# Minibinder mutations against a YqgF/RNase H-like protein

The target was a bacterial YqgF/RNase H-like domain-containing protein.

Target sequence: MMRILAIDPGREKCGVVAAEDLVILERAVVPIAGMPSILREWGRRHGVTQVVLGDRTGREEVRKQLAIELPGIPVALTREAGTSLLARRRYFADHPPRGWRRLLPLSMQVPPRPYDDYAAAIILEGFLERRR

Starting binder sequence: HNNDDEGLSEEEREEMEEALEEKQREFIDYMQEEIEEGGEEMERLIEEFIREFSEAYEEAEAAGMSKREAIEMIKRHRRRLERLIRRAQ

A model of the two together, with the target as the first chain:
Amino acid sequence: MMRILAIDPGREKCGVVAAEDLVILERAVVPIAGMPSILREWGRRHGVTQVVLGDRTGREEVRKQLAIELPGIPVALTREAGTSLLARRRYFADHPPRGWRRLLPLSMQVPPRPYDDYAAAIILEGFLERRR
Amino acid sequence: HNNDDEGLSEEEREEMEEALEEKQREFIDYMQEEIEEGGEEMERLIEEFIREFSEAYEEAEAAGMSKREAIEMIKRHRRRLERLIRRAQ
Repeated sequence: MMRILAIDPGREKCGVVAAEDLVILERAVVPIAGMPSILREWGRRHGVTQVVLGDRTGREEVRKQLAIELPGIPVALTREAGTSLLARRRYFADHPPRGWRRLLPLSMQVPPRPYDDYAAAIILEGFLERRR
Repeated sequence: HNNDDEGLSEEEREEMEEALEEKQREFIDYMQEEIEEGGEEMERLIEEFIREFSEAYEEAEAAGMSKREAIEMIKRHRRRLERLIRRAQ
């Protein structure tokens, strides 16, 4: 079993998922200023042995924070095509649109809240799928 | 032949994604505002428009529509909807 911290980086906020293999233990959307605390706390709490970081804008700041807060834990950079679209689809699978919005294509729908945590889950899945 | 991803930096690709999302949000918000102001009859008009728009949008996506093309399609259809609403009033 592998304890993974998957991160969708951003300039202002990150999506973060802690998981044991594919089982999500915790998930959050975290402001950049809160990332050092989350990395430290969740790293310890969940016994994280692997980080998976999206290869997107914001990754370098998160990489610096990881070096400080989770020294010695390997970081895999991954790039997933269409992560935003897949994250929207996952969001709306959990939160189906209502009323007239049901008539729109899913790719046209925008979640009413940040959904970076869904993007982090897609990053997790992509990493694990390539390991099989 | 080139799509939005060829020749673009990582940052440029992400900016295009954000621009498309902003246009999608603006269009959805516009329709919501018109429905709130115009009630049930406006909602029916907009639903009829959306059925036609969705078919065209999905066909374009299946044909490989770029993010730039999607933004332009949204702008064109928003202008069309604005005209339809004016004519119904």

All structures and binding effects described here were inferred by computation, not observed.

## Glutamate 10 to asparagine, glutamate 21 to aspartate, glutamate 43 to leucine, arginine 51 to phenylalanine

In the starting binder, Glu10 lay against target Arg56, paired with Arg59 and sat near the like-charged Asp55. Binder Glu21 engaged target Arg88, Val110 and Tyr115, Glu43 grazed target Trp100, and Arg51 rested on target Leu103.

Predicted affinity was essentially unchanged, so the starting design remained the parent. Asn10 made no lasting contact and Asp21 lost target Val110, while Leu43 reached target Trp100 and Phe51 kept Leu103. Small gains and losses may have cancelled.

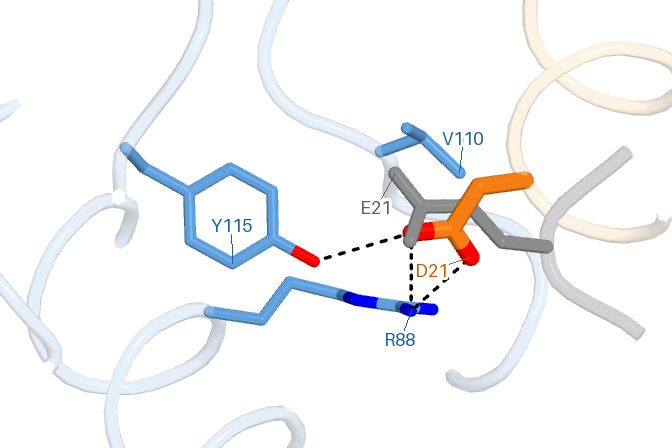
Glutamate 21 to aspartate, with the old side chain gray, the new one orange, and target Arg88, Val110 and Tyr115 blue. Dashes in these pictures mark polar contacts in a single prediction; the text follows the consensus of the predictions, so the two can differ.

## Glutamate 21 to aspartate, glutamate 43 to proline, glutamate 47 to valine, tyrosine 57 to arginine

The parent's Glu21 formed a salt bridge with target Arg88, and Glu43 skimmed target Trp100. Its Glu47 touched target Trp100 and Leu103, and Tyr57 covered target Pro105 and Met108.

The mutant was computed to be about neutral and was not kept. Asp21 held the salt bridge but lost target Tyr115, neither Pro43 nor Val47 held Trp100, and Arg57 preserved both packing contacts. Arginine's long carbon chain probably substituted for the ring.

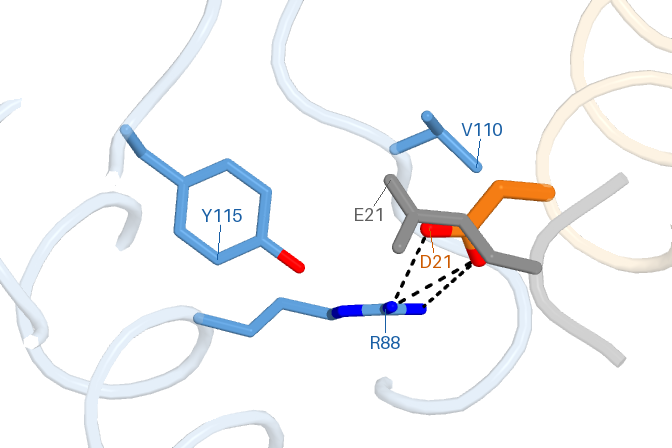
Glutamate 21 to aspartate, beside target Arg88, Val110 and Tyr115.

## Glutamate 10 to proline, methionine 31 to phenylalanine

Early in the binder's first helix, Glu10 sat among target Asp55, Arg56 and Arg59. Farther along, Met31 leaned on target Trp100.

This mutant was predicted to bind more tightly and became the parent. Phe31 spanned target Trp100 and Leu104, and binder Ile28 also reached Trp100. Pro10 had no stable contact, and binder Glu21 lost its salt bridge. Broader hydrophobic packing or relief of the repulsion from Asp55 could have helped, but the two mutations were not separated.

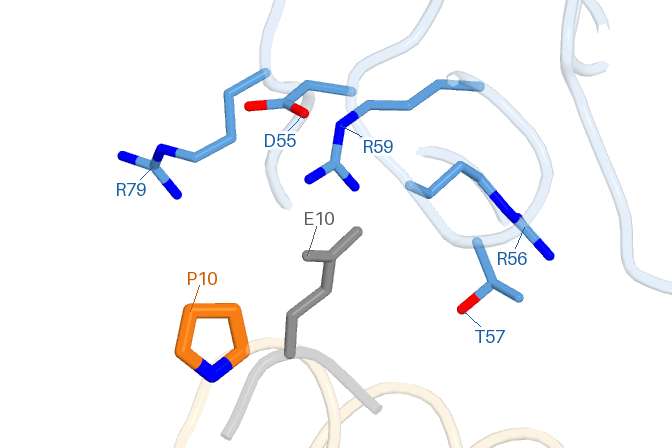
Glutamate 10 to proline, near target Asp55, Arg56 and Arg59.

## Glutamate 18 to methionine, glutamine 24 to tyrosine, arginine 25 to lysine, arginine 51 to lysine

Binder Gln24 hydrogen-bonded to target Arg88 and the Ser107 backbone while lying against Met108 and Val110. Binder Glu18 paired with target Arg11, Arg25 engaged target Val110 and the Pro111 backbone, and Arg51 touched target Leu103.

The result was a large predicted loss. Tyr24 still packed but made neither hydrogen bond, Met18 and Lys25 disengaged, and Lys51 kept its contact. Removing several polar links at once was the likely cost.

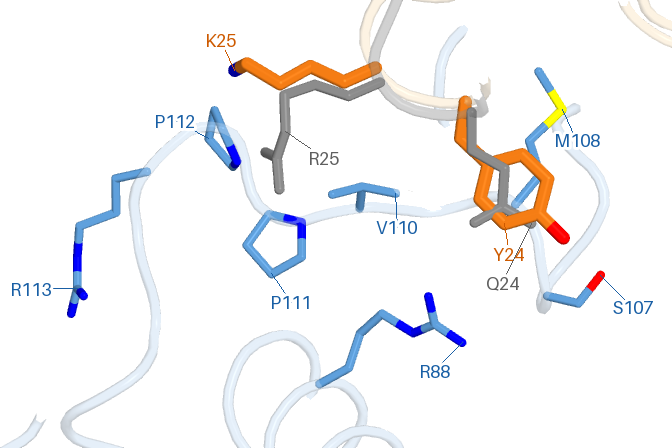
Glutamine 24 to tyrosine and arginine 25 to lysine, with target Arg88, Ser107, Val110 and Pro111.

## Glutamate 21 to asparagine, glutamine 24 to methionine, serine 54 to aspartate, glutamate 58 to glutamine

Three of these binder residues made hydrogen bonds: Glu21 to target Tyr115, Gln24 to target Arg88 and Ser107, and Ser54 to the target's Leu103 backbone. Both Ser54 and Glu58 touched target Pro105.

Predicted affinity was far lower. No reliable bound arrangement emerged, so new contacts could not be read. Methionine lacks glutamine's amide and aspartate lacks serine's hydroxyl donor, making lost hydrogen bonds a plausible cause.

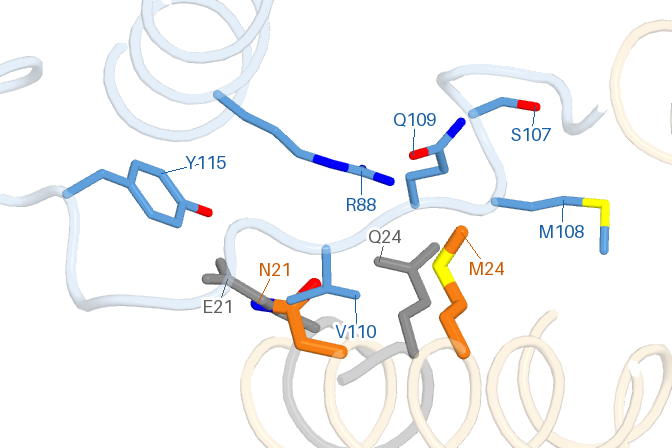
Glutamine 24 to methionine and glutamate 21 to asparagine, with target Arg88, Ser107 and Tyr115.

## Glutamate 15 to isoleucine, isoleucine 28 to arginine

Binder Glu15 only brushed target Arg11, whereas Ile28 nestled among target Trp100, Leu104, Met108 and Val110.

The pair was computed to be strongly unfavorable, and the binder could not be placed with confidence. Forcing a long, charged arginine into that hydrophobic cluster seemed the likelier cause, although it was not tested alone.

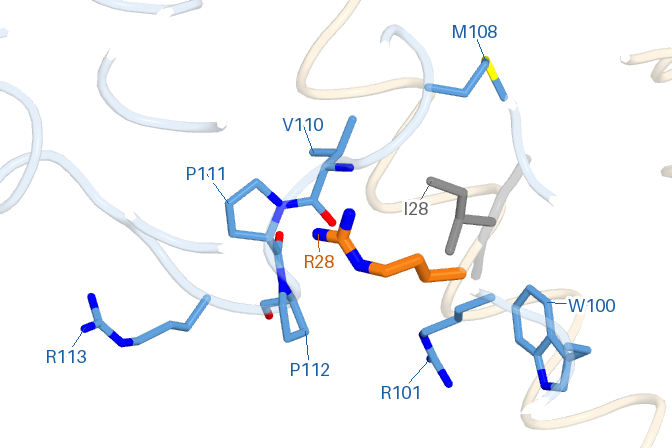
Isoleucine 28 to arginine, overlaid on the parent's pose, with target Trp100, Met108 and Val110.

## Glutamine 24 to leucine, glutamine 32 to tyrosine

The parent's Gln24 bridged target Arg88 and Ser107. Its Gln32 lay on target Trp100 and hydrogen-bonded to Arg101.

The mutant was predicted to bind more weakly. Tyr32 retained both partners, while Leu24 kept the packing against target Met108 and Val110 without the hydrogen bonds. This suggested that hydrophobic bulk could not replace the amide at position 24.

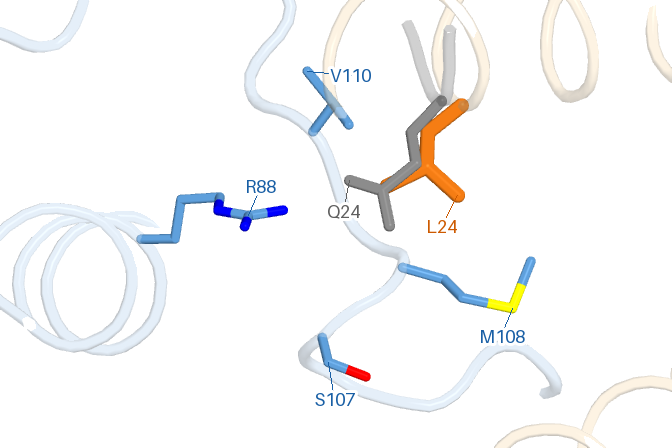
Glutamine 24 to leucine, among target Arg88, Ser107, Met108 and Val110.

## Glutamate 47 to lysine, isoleucine 50 to valine, serine 54 to glutamate, tyrosine 57 to lysine

These residues lined one face of the binder's second helix. Glu47 and Ile50 shared target Trp100 and Leu103, with Ile50 also reaching Leu104. Ser54 bonded to the target backbone, and Tyr57 covered target Pro105 and Met108.

A large predicted loss followed, with no dependable model of the complex. Shrinking Ile50 while adding charged side chains along a nonpolar target surface may have spoiled the fit.

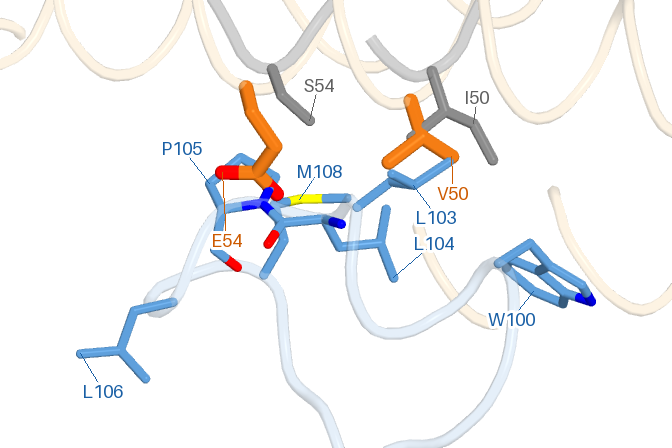
Isoleucine 50 to valine and serine 54 to glutamate, overlaid on the parent's pose, with target Trp100, Leu103, Leu104 and Pro105.

## Glutamate 14 to glutamine, glutamate 18 to aspartate, arginine 51 to tyrosine, serine 54 to glycine

Binder Glu14 contacted target Arg56 and Thr57, and Glu18 paired with target Arg11. Binder Arg51 and Ser54 both met target Leu103, the serine through a hydrogen bond.

Predicted affinity hardly moved, and the parent was retained. Gln14 bonded to Thr57 and Tyr51 rested on Leu103, but Asp18 and Gly54 made little or no contact. Either the lost interactions were dispensable, or new salt bridges from binder Glu11 and Glu21 to target Arg59 and Arg88 compensated.

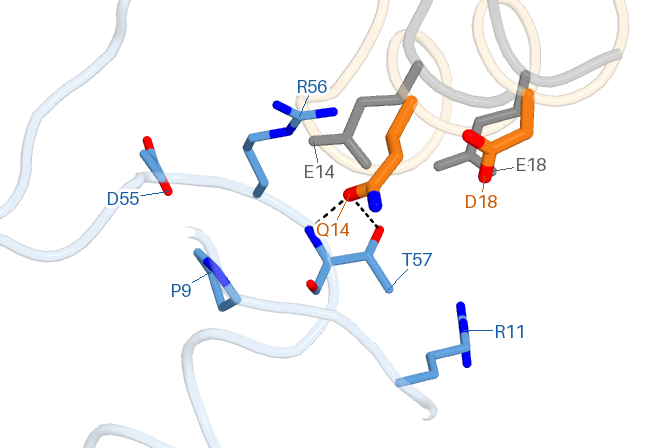
Glutamate 14 to glutamine and glutamate 18 to aspartate, near target Arg11, Arg56 and Thr57.

## Glutamate 17 to valine, glutamine 32 to asparagine, isoleucine 50 to phenylalanine, glutamate 61 to tyrosine

Binder Glu17 grazed target Ser84, while Gln32 and Glu61 hydrogen-bonded to target Arg101 and Ser107, respectively. Binder Ile50 fitted against target Trp100, Leu103 and Leu104.

Together the mutations were computed to be highly unfavorable. The binder's placement was too uncertain for contacts to explain why. Phenylalanine may have crowded the hydrophobic patch, or the two hydrogen bonds may have broken.

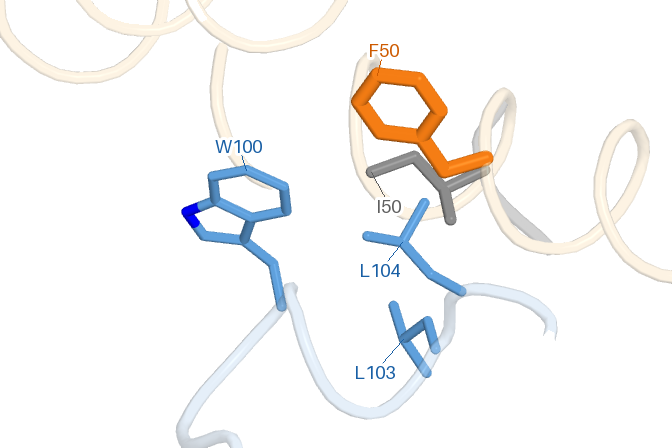
Isoleucine 50 to phenylalanine, overlaid on the parent's pose, with target Trp100, Leu103 and Leu104.

## Glutamate 21 to tryptophan, glutamine 24 to asparagine

Binder Glu21 hydrogen-bonded to target Tyr115, and Gln24, one turn away, to target Arg88 and Ser107.

This mutant was predicted to bind much more weakly. Trp21 lay across target Arg88, Val110 and Pro111, Asn24 touched only target Met108, and all those hydrogen bonds vanished. Asparagine's amide was probably too short to reach, and the added aromatic surface apparently could not compensate.

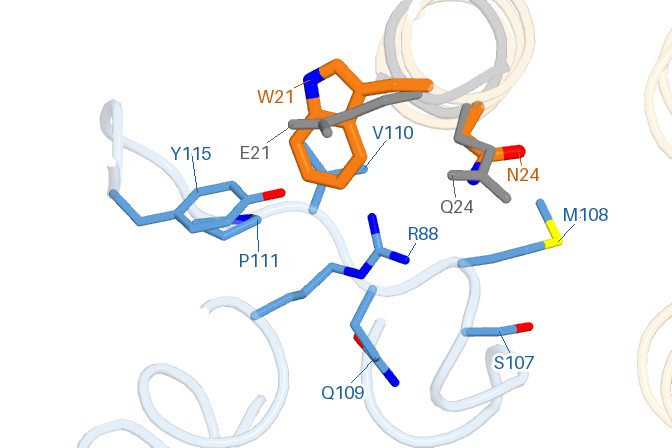
Glutamate 21 to tryptophan and glutamine 24 to asparagine, with target Arg88, Ser107, Met108 and Tyr115.

## Glutamate 18 to lysine, glutamate 21 to aspartate, phenylalanine 31 to tryptophan, glutamate 58 to phenylalanine

In the parent, Glu18 paired with target Arg11, Glu21 met target Val110 and Tyr115, Phe31 covered target Trp100 and Leu104, and Glu58 touched target Pro105.

Predicted affinity was much lower. Lys18 and Phe58 lost their partners, while Asp21 bonded to target Arg88 and Tyr115. Trp31 kept its contacts, but binder Ile50 left Leu104, perhaps displaced by the larger ring. Since aspartate had been tolerated earlier, suspicion fell on the other mutations.

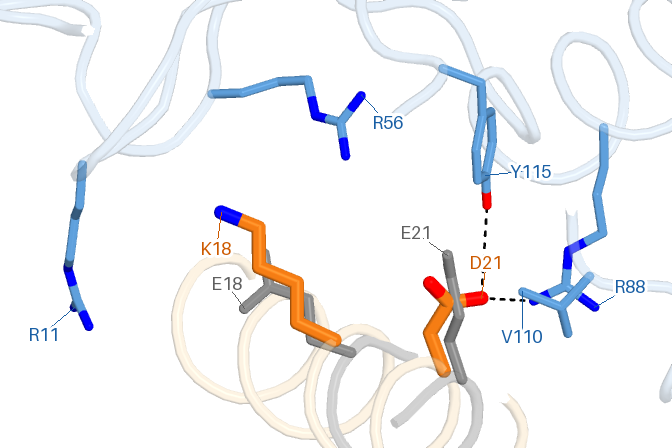
Glutamate 21 to aspartate and glutamate 18 to lysine, with target Arg11, Arg88 and Tyr115.

## Arginine 51 to lysine, glutamate 58 to aspartate

Binder Arg51 rested on target Leu103, and Glu58 on target Pro105.

Although both charges were preserved, the pair gave a predicted loss. Lys51 still met Leu103, but Asp58 scarcely reached Pro105. The shorter side chain may have cost useful packing, though the contacts explained this result only partly.

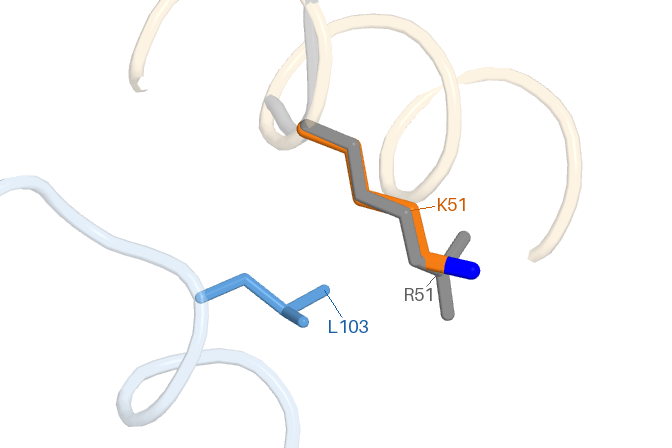
Arginine 51 to lysine beside target Leu103, with the parent overlaid on the mutant's pose.

## Glutamine 24 to isoleucine, isoleucine 35 to tryptophan

Binder Gln24 linked target Arg88 and Ser107, while Ile35 leaned on target Trp100.

The combination was computed to be strongly unfavorable. Trp35 stayed on Trp100, and Ile24 met target Met108 and Val110 without hydrogen bonding. Binder Glu14, Glu18 and Ile28 each lost a contact too. Every mutant lacking Gln24 had brought a predicted loss, which implicated its hydrogen bonds, although other mutations always accompanied the change.

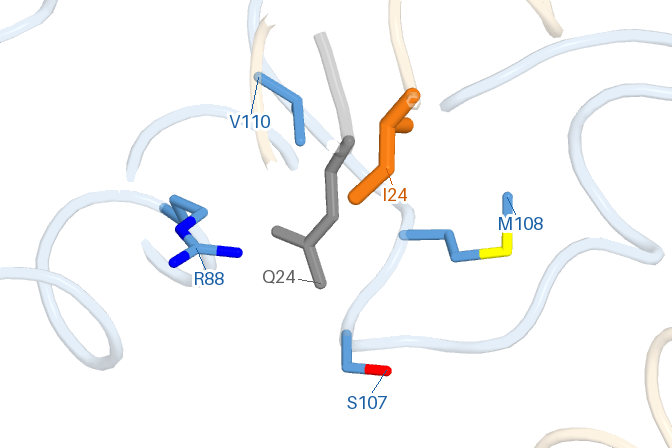
Glutamine 24 to isoleucine, among target Arg88, Ser107, Met108 and Val110.

## Glutamate 14 to arginine, phenylalanine 31 to methionine

The parent's Glu14 lay against target Arg56 and hydrogen-bonded to Thr57. Its Phe31 spanned target Trp100 and Leu104.

Predicted affinity was lower. Arg14 lost the hydrogen bond and placed a positive charge beside Arg56, while Met31 reached only Trp100. Charge repulsion was a likely contributor, though reduced packing could not be excluded.

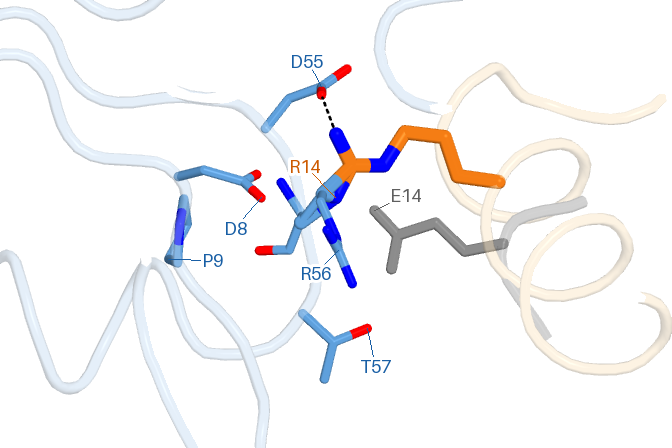
Glutamate 14 to arginine, near target Asp55, Arg56 and Thr57.

## Phenylalanine 31 to methionine, glutamate 58 to isoleucine, lysine 67 to phenylalanine, arginine 87 to glutamate

Binder Phe31 covered target Trp100 and Leu104, and Glu58 touched target Pro105. Lys67 and Arg87, on the binder's third helix, had no persistent target contact.

The mutant gave a predicted gain and became the parent. Ile58 sat on Pro105, where a nonpolar side chain plausibly suited the ring better than a carboxylate. Met31 lost Leu104, but binder Phe53 picked it up. Phe67 and Glu87 made no stable contact, though indirect effects remained possible. Phe31 thus appeared dispensable, pointing to Arg14 as the previous mutant's main liability.

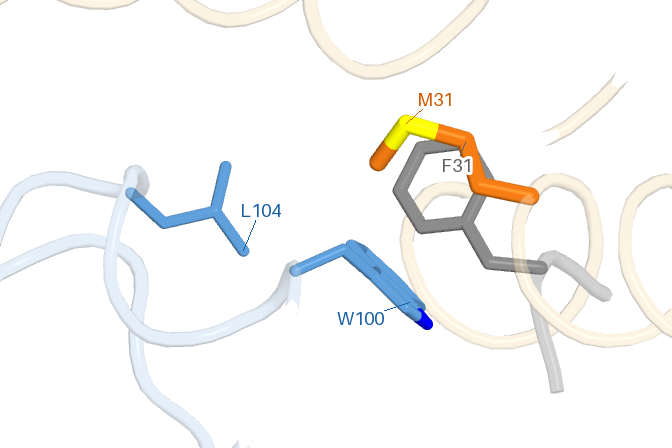
Phenylalanine 31 to methionine, beside target Trp100 and Leu104.

## Glutamate 21 to lysine, arginine 25 to lysine, glutamate 47 to tyrosine, isoleucine 50 to leucine

In the new parent, Glu21 hydrogen-bonded to target Tyr115 and Arg25 to the target's Pro111 backbone. Binder Glu47 and Ile50 shared target Trp100 and Leu103, with Ile50 also on Leu104.

The mutant was predicted to bind more weakly. Neither lysine kept its predecessor's hydrogen bond, and binder Leu50 and Phe53 both lost Leu104. These losses presumably outweighed a new bond from Tyr47 to the target's Trp100 backbone.

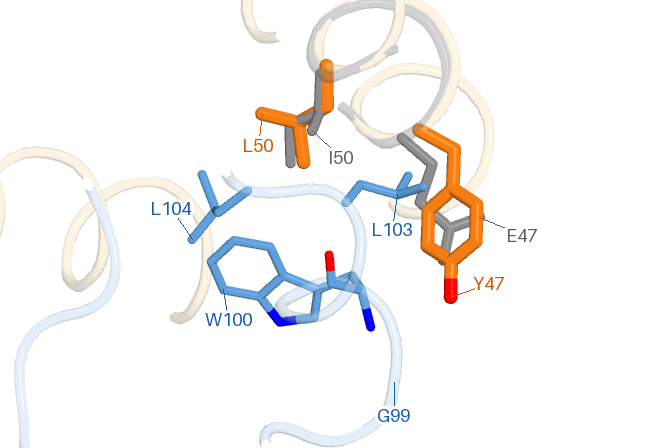
Isoleucine 50 to leucine and glutamate 47 to tyrosine, with target Trp100, Leu103 and Leu104.

## The resulting design and the target's preferences

The best design carried glutamate 10 to proline, glutamate 58 to isoleucine, lysine 67 to phenylalanine and arginine 87 to glutamate, with Met31 restored. Its predicted affinity was far higher than the starting binder's. The interface was confidently modelled, with Pro10 now resting on target Arg79.

Final binder sequence: HNNDDEGLSPEEREEMEEALEEKQREFIDYMQEEIEEGGEEMERLIEEFIREFSEAYIEAEAAGMSFREAIEMIKRHRRRLERLIREAQ

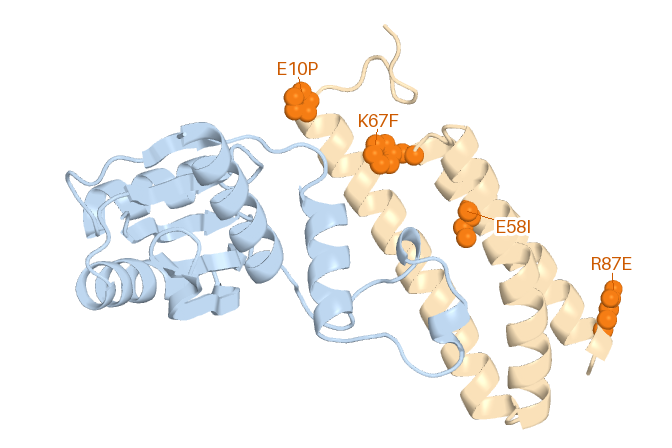
The final complex, with the target pale blue, the binder pale orange and side chains that differ from the start as orange spheres.

Because mutations always came in groups, preferences at single positions remained inferences. The predictions favored close hydrophobic coverage of target Trp100, Leu103, Leu104, Pro105, Met108 and Val110. The binder supplied it mainly through medium-sized aliphatic side chains at 28, 31, 35, 50 and 58, supported by Phe53 and Tyr57.

They also favored precisely placed polar groups, above all binder Gln24, reaching both target Arg88 and the Ser107 backbone. An acid at binder position 21 suited target Tyr115 and Arg88, arginine at 25 reached the target's Pro111 backbone, and glutamate or glutamine at 14 suited target Thr57. Binder position 10 needed no acid, 43 was permissive, 51 accepted aromatic rings, and 54 accepted serine or glycine.

The predictions argued against replacing Gln24 or Ile50, putting charge at binder positions 28 or 54, reversing the acids at 14, 18 or 21 near the target's arginines, and losing contact between position 58 and target Pro105.